Editing a minibinder against an AhpD family protein

The target was an alkylhydroperoxidase AhpD family core domain-containing protein from Gammaproteobacteria.

Target sequence: MTERLSAPHLYRLCPQIPEALTLLGDKGRQTGSIENALAHLVRLRVSQMNHCCYCQRMHAEEARQDGEQQARLDVLPAWREATCFSNRERTALTWAESLTRISDGGVPDAIYEASITEFDASGLLELTAIILEINSWNRVSASFGFQPDL

Starting minibinder: MRRREREEEERKIKRRMRKIAETLIEKYGIEIDLSSDLDDYDAKKLLEAIKELMEEDDDNSLFYLYQRFYALVRELKRLR

A model of the two together, with the target as the first chain:
Amino acid sequence: MTERLSAPHLYRLCPQIPEALTLLGDKGRQTGSIENALAHLVRLRVSQMNHCCYCQRMHAEEARQDGEQQARLDVLPAWREATCFSNRERTALTWAESLTRISDGGVPDAIYEASITEFDASGLLELTAIILEINSWNRVSASFGFQPDL
Amino acid sequence: MRRREREEEERKIKRRMRKIAETLIEKYGIEIDLSSDLDDYDAKKLLEAIKELMEEDDDNSLFYLYQRFYALVRELKRLR
Repeated sequence: MTERLSAPHLYRLCPQIPEALTLLGDKGRQTGSIENALAHLVRLRVSQMNHCCYCQRMHAEEARQDGEQQARLDVLPAWREATCFSNRERTALTWAESLTRISDGGVPDAIYEASITEFDASGLLELTAIILEINSWNRVSASFGFQPDL
Repeated sequence: MRRREREEEERKIKRRMRKIAETLIEKYGIEIDLSSDLDDYDAKKLLEAIKELMEEDDDNSLFYLYQRFYALVRELKRLR
């Protein structure tokens, strides 16, 4: 097993990476249009798609601490089939998956139209900032092999 | 959000911040007084303390705690 840079070592050598991502996450949420519970679901789902075990552990924990039901988290990977997610949640998850897989087929007009209808411009941009941030953290965490303390 | 709901949510956030502070004291030896609720000054001190620990310690759990604590601080700020 090849050891890679640790998170603290990365922070020491290039603090600009975590500082820029943290800034995006903080400033991208200034309008307050996206509730925390929804942000947790989106972050967890994106982290599942990107196979980031470090980020999956963090965002599942945050969701539960904010009152999310474990049973809903258990079926999140199959959210399209599950009936326990609201239209707002399903719309956010659709947007998140489209942006995460953007190289596979872009973002179809129908998805954009549904998303802008549900969230309005301010909410959709805040949701986009959340998705951009988590995708970037997934790339950092997965590429350097960050492990959760289990 | 009603005043009662906001105050209840704030107490939940502060309880979670306290749990992280307890972990930092127990596992990493950080000195902070937890006899009363954590205020903004205490939160700033904790963030700085974790950053200082990361200068000498490559433990990914430190960065995990940093990210979790920072997120709670920002959440609390958005309530106010």

All structures and outcomes described here were predicted by computer, and none was measured.

1. The first candidate, Asp59Met/Tyr70Leu/Ala71Val, showed greatly reduced predicted binding relative to the starting design, its parent. Binder Tyr70 had rested against target Thr22, while Asp59 and Ala71 had only grazed target Pro8 and Glu62, respectively. The candidate could not be placed reliably on the target, and no single edit could be blamed.

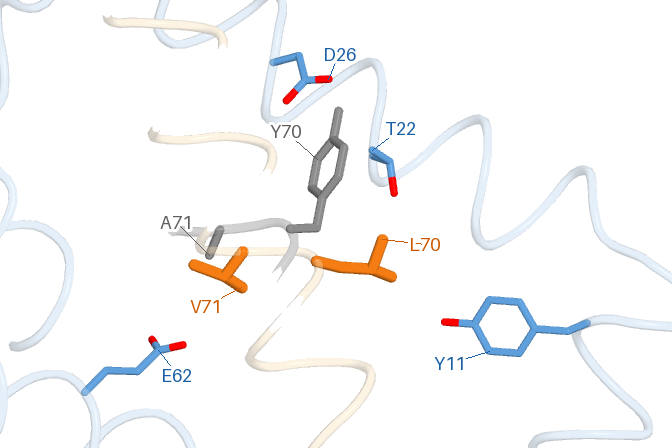
Tyr70Leu and Ala71Val, with old side chains in gray, new ones in orange, and target Tyr11, Thr22, Asp26 and Glu62 in blue. In every panel, a dashed line is a polar contact in that particular model; the discussion ignores those that don't recur across predictions.

2. Asn60Asp, in binder helix 3, improved predicted binding. Aspartate kept the asparagine's hydrogen bond to the backbone of target Ala7, added one to the backbone of target Gln147, and lay against that residue and its neighbor Phe146. A carboxylate accepts hydrogen bonds through both oxygens, which may suit a site lined by backbone groups. This candidate became the parent.

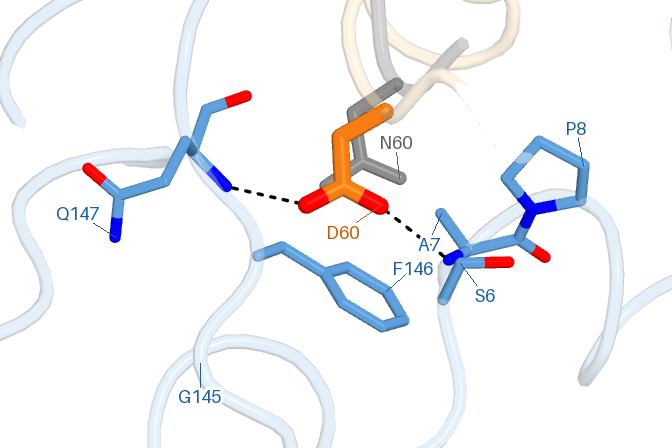
Asn60Asp beside target Ala7, Phe146 and Gln147.

3. With Arg16Met/Asp57Asn/Arg74Gly, predicted binding was essentially unchanged, and the parent was kept. Binder Met16 still touched target Gln65 but lacked arginine's hydrogen bond to its backbone, and loop residue 57 remained peripheral. Gly74 gave up a salt bridge to target Asp26, suggesting that this pair was dispensable, unless the other edits compensated.

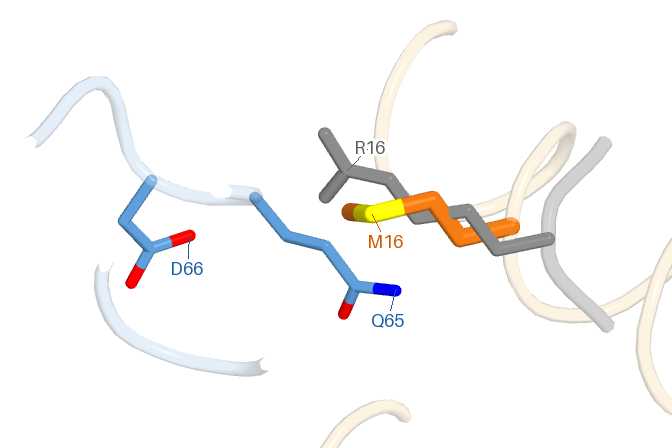
Arg16Met near target Gln65 and Asp66.

4. Predicted binding improved with Arg68Met, in helix 3. Arginine had formed a salt bridge with target Glu61 and a hydrogen bond with target Gln65. Methionine instead nestled against target Met58, Glu61 and Glu62. Even glutamates have nonpolar stems, and covering these along with the target's methionine was probably worth more than the lost polar contacts. The edit was carried forward.

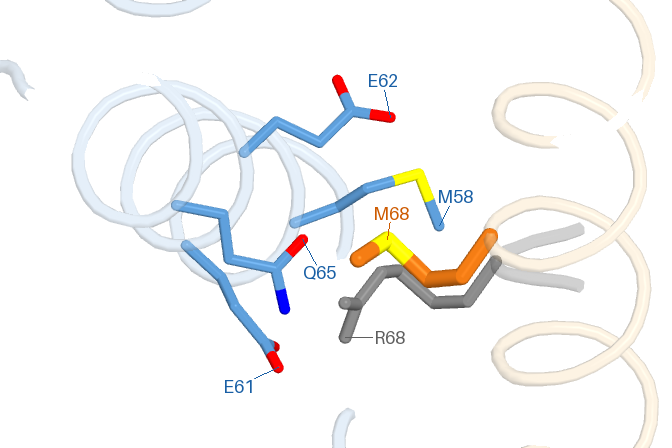
Arg68Met with target Met58, Glu61, Glu62 and Gln65.

5. Arg16Met/Glu55Met/Tyr64Met sharply reduced predicted binding, and no dependable complex emerged. In the parent, Arg16 touched target Gln65 and Glu55 touched target Arg12. Binder Tyr64 lay against target Tyr54, Arg57, Met58 and Pro148 and hydrogen-bonded to target Glu61. Losing this well-surrounded ring was a plausible cause, though the combination could not establish it.

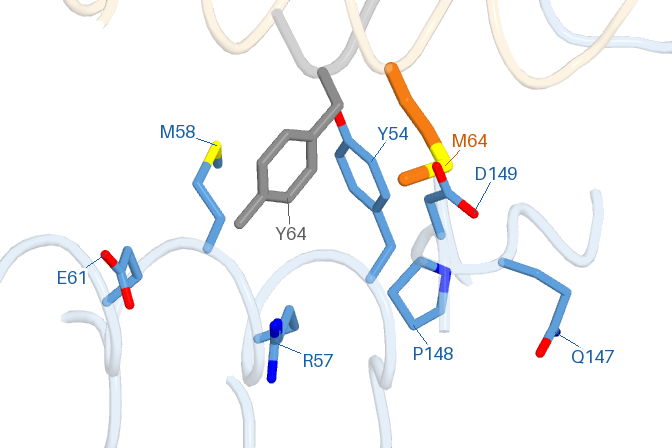
Tyr64Met among target Tyr54, Arg57, Met58, Glu61 and Pro148.

6. Tyr28Trp left predicted binding about the same. Neither ring at this helix 1 position made lasting contact with the target. Binder Ser61 and Tyr64 picked up contacts with target Asp149, but without evident benefit, and the edit was not retained.

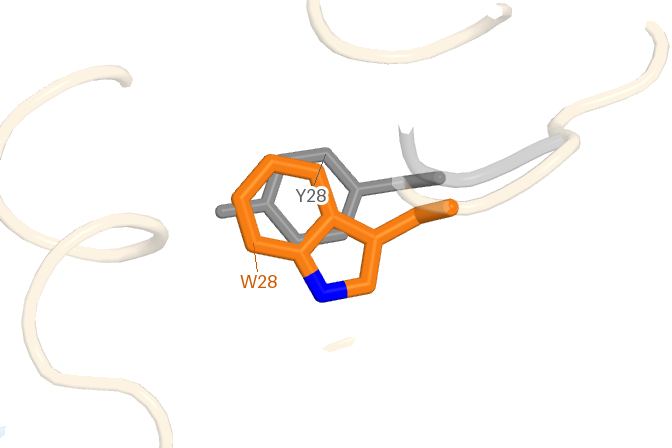
Tyr28Trp, with no target residue near enough to draw.

7. For Glu75Gln, in helix 3, predicted binding was reduced. Glutamate had hydrogen-bonded to target Asn36, whereas glutamine only brushed target Asn36 and Asp66. The two side chains are similar in size, so the charged one may simply have been the better acceptor for the target's amide.

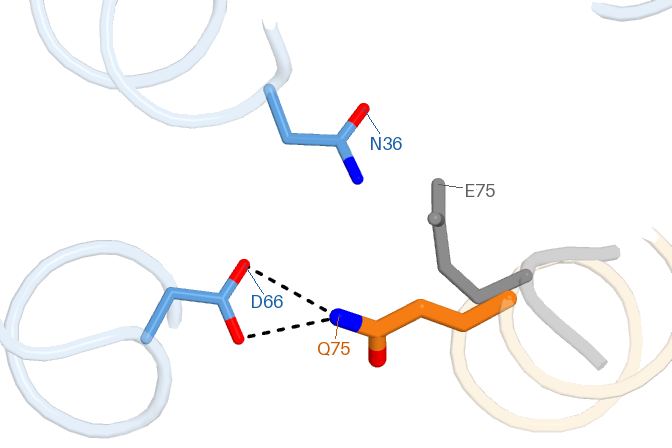
Glu75Gln near target Asn36 and Asp66.

8. Asp60His caused a large reduction in predicted binding. The parent's aspartate had bridged the backbones of target Ala7 and Gln147, while the histidine candidate had no reliable docked position. A bulkier, mostly neutral ring was probably a poor replacement for a compact carboxylate.

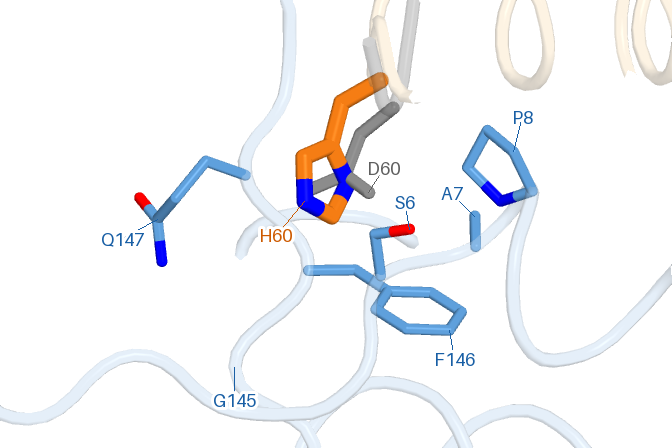
Asp60His alongside target Ala7, Phe146 and Gln147.

9. The candidate carrying Glu9Arg/Lys27Arg/Asp57Thr had improved predicted binding. In helix 1, Glu9 had made no stable contact, but Arg9 formed a salt bridge with target Asp66, and Arg27 preserved lysine's pairing with target Asp149. In the binder's loop, Thr57 made a backbone hydrogen bond to target Arg12, which aspartate had scarcely reached. Elsewhere, binder Phe63 gained contact with target Pro8, and binder Tyr70 let go of target Thr22 and Asp26. Better charge matching may have helped, but the credit could not be divided. All three edits entered the parent.

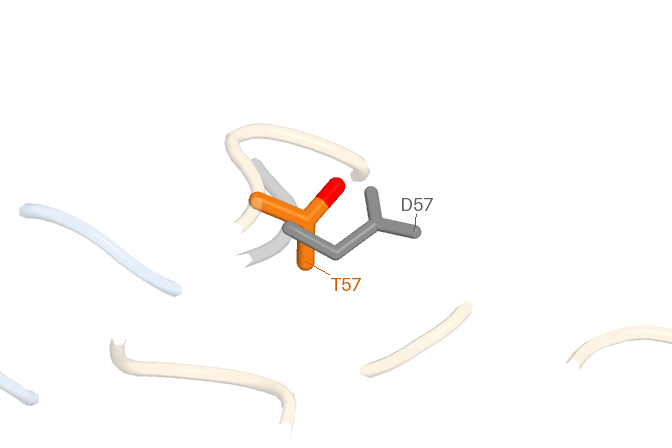
Asp57Thr, with no target residue close enough to be shown.

10. Predicted binding was effectively unchanged by Glu55Met, in helix 2. Both side chains leaned on target Arg12, and glutamate had formed no salt bridge with it, so its charge apparently mattered little. The parent kept Glu55.

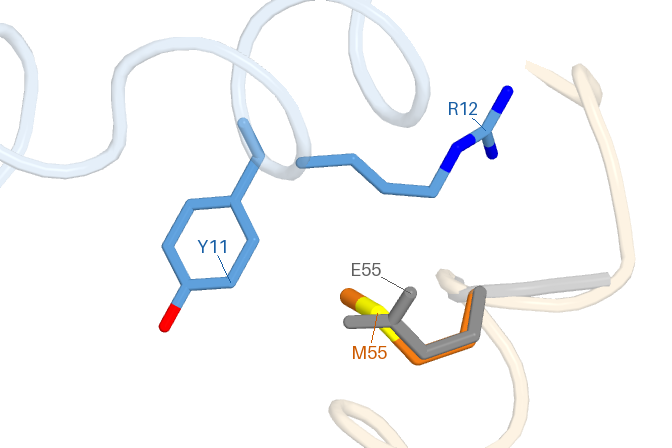
Glu55Met next to target Tyr11 and Arg12.

11. Met54Val/Arg74Lys/Arg78Trp greatly reduced predicted binding. The shorter Val54 still touched target Pro8 but no longer reached target Tyr11. Lys74 kept the salt bridge to target Asp26 but lost arginine's packing there and against target Thr22. Trp78 removed a positive charge near target Arg29 without finding a contact of its own. Lost packing was a reasonable explanation, although each edit's share remained unknown.

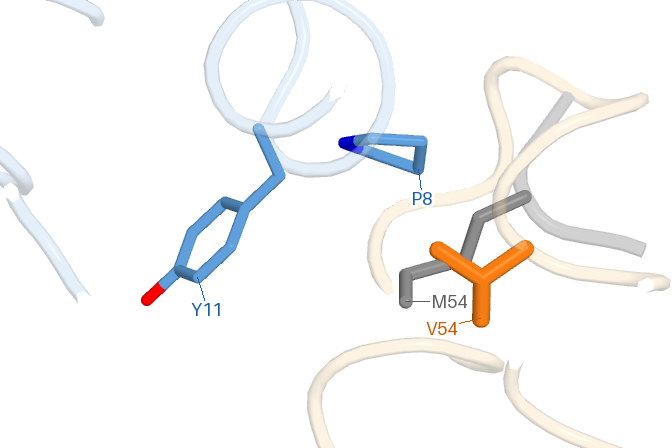
Met54Val beside target Pro8 and Tyr11.

12. With Arg16Leu, in helix 1, predicted binding was much reduced. Leucine still met target Gln65 but could not keep the salt bridge to target Asp66. Methionine had been tolerated here in candidate 3, though alongside other edits and in a parent that lacked this bridge. Arginine's value may therefore have depended on its being placed to pair with the aspartate.

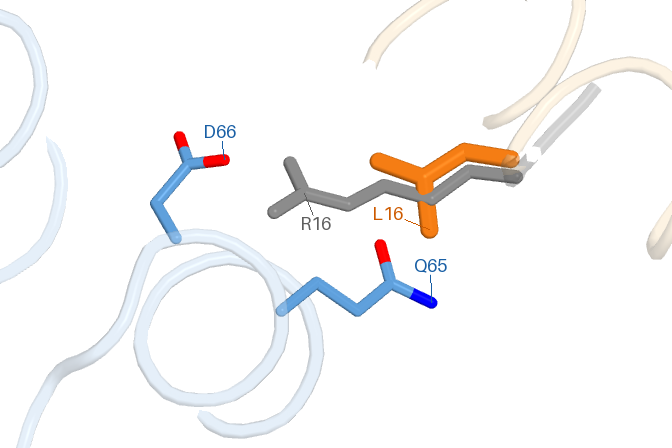
Arg16Leu with target Gln65 and Asp66.

13. Met54Leu, in helix 2, reduced predicted binding. Like valine before it, leucine retained the contact with target Pro8 and the backbone hydrogen bond to target Arg12 but missed target Tyr11. Binder Lys51 lost touch with that ring too. The site seemed to need methionine's unbranched reach as well as its hydrophobicity.

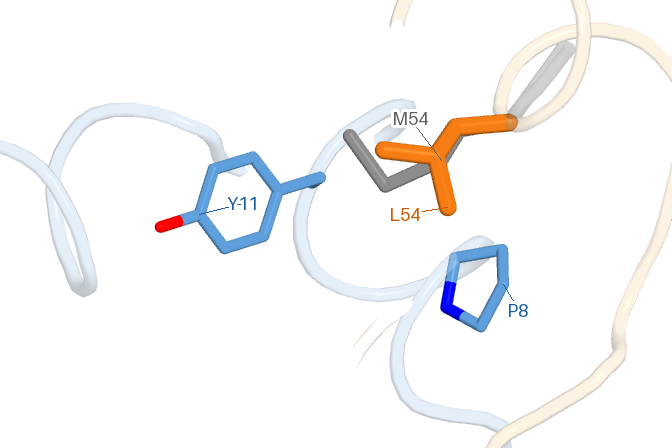
Met54Leu near target Pro8 and Tyr11.

14. Predicted binding was reduced by Tyr64Leu. Leucine stayed against target Tyr54 and Pro148 but gave up tyrosine's contacts with target Arg57, Met58 and Asp149. Binder Ser61 and Leu65 also parted from that aspartate. A smaller aliphatic side chain apparently could not cover the same surface as the ring, a reading consistent with the methionine in candidate 5.

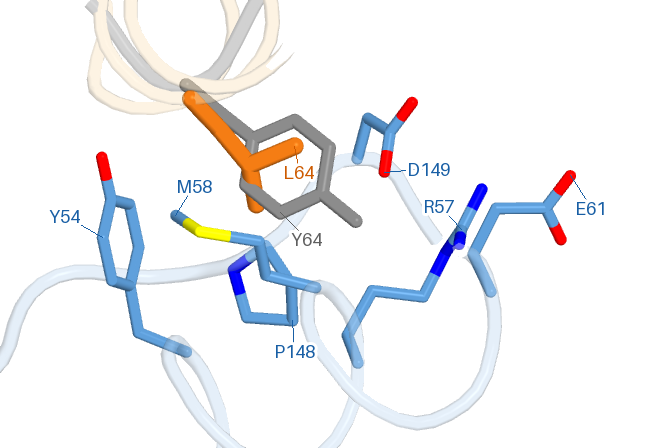
Tyr64Leu among target Tyr54, Arg57, Met58, Pro148 and Asp149.

15. Ala71Gln, in helix 3, gave reduced predicted binding. Both residues made only glancing contact with target Glu62, so the contacts did not explain the result.

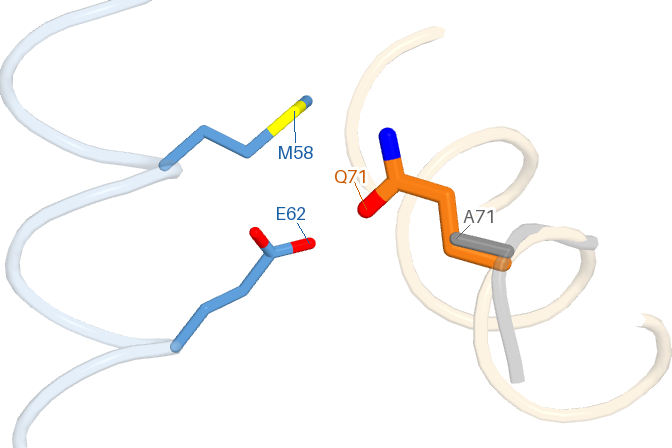
Ala71Gln with target Met58 and Glu62.

16. Asp60Asn, a return to the starting residue, reduced predicted binding. Asparagine held on to the backbone of target Ala7 but released target Phe146 and Gln147, and binder Phe63 lost contact with target Trp137. This mirrored candidate 2 in a later parent and pointed to the carboxylate, more than side-chain size, as the useful feature.

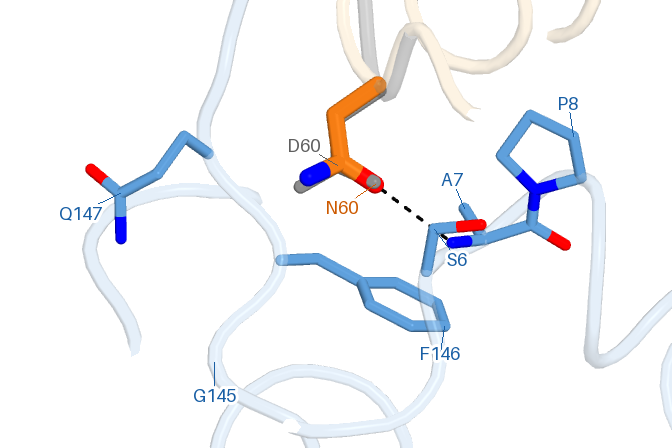
Asp60Asn beside target Ala7, Phe146 and Gln147.

The best design overall was candidate 9, which carried Glu9Arg/Lys27Arg/Asp57Thr/Asn60Asp/Arg68Met. Its predicted binding was greatly improved over the start, and its interface was modelled with confidence.

Final sequence: MRRREREERERKIKRRMRKIAETLIERYGIEIDLSSDLDDYDAKKLLEAIKELMEETDDDSLFYLYQMFYALVRELKRLR

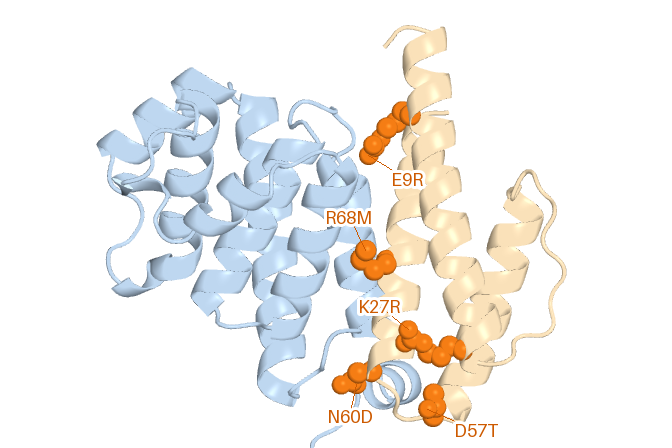
The whole final complex, with the target in pale blue, the binder in pale orange, and side chains that differ from the start as orange spheres.

Against this target, the predictions favored an interface centered on binder helix 3. They preferred aspartate at position 60 to link the backbones of target Ala7 and Gln147, tyrosine at 64 to cover the surface around target Tyr54 and Pro148, methionine at 68 against target Met58, and glutamate at 75 for target Asn36. Binder Phe63 and Gln67 also sat in the interface but were never varied. In helix 2, methionine was favored at 54, where it reached target Tyr11.

In helix 1, the predictions favored arginine at 16, paired with target Asp66. Binder Arg9 and Arg27 also met target aspartates, although they were supported only as a group with Thr57. Binder positions 28 and 55 tolerated the replacements tried. The changes to avoid, as modelled, were neutral residues in place of Asp60 or Glu75, leucine at 16, branched side chains at 54, loss of the ring at 64, and glutamine at 71.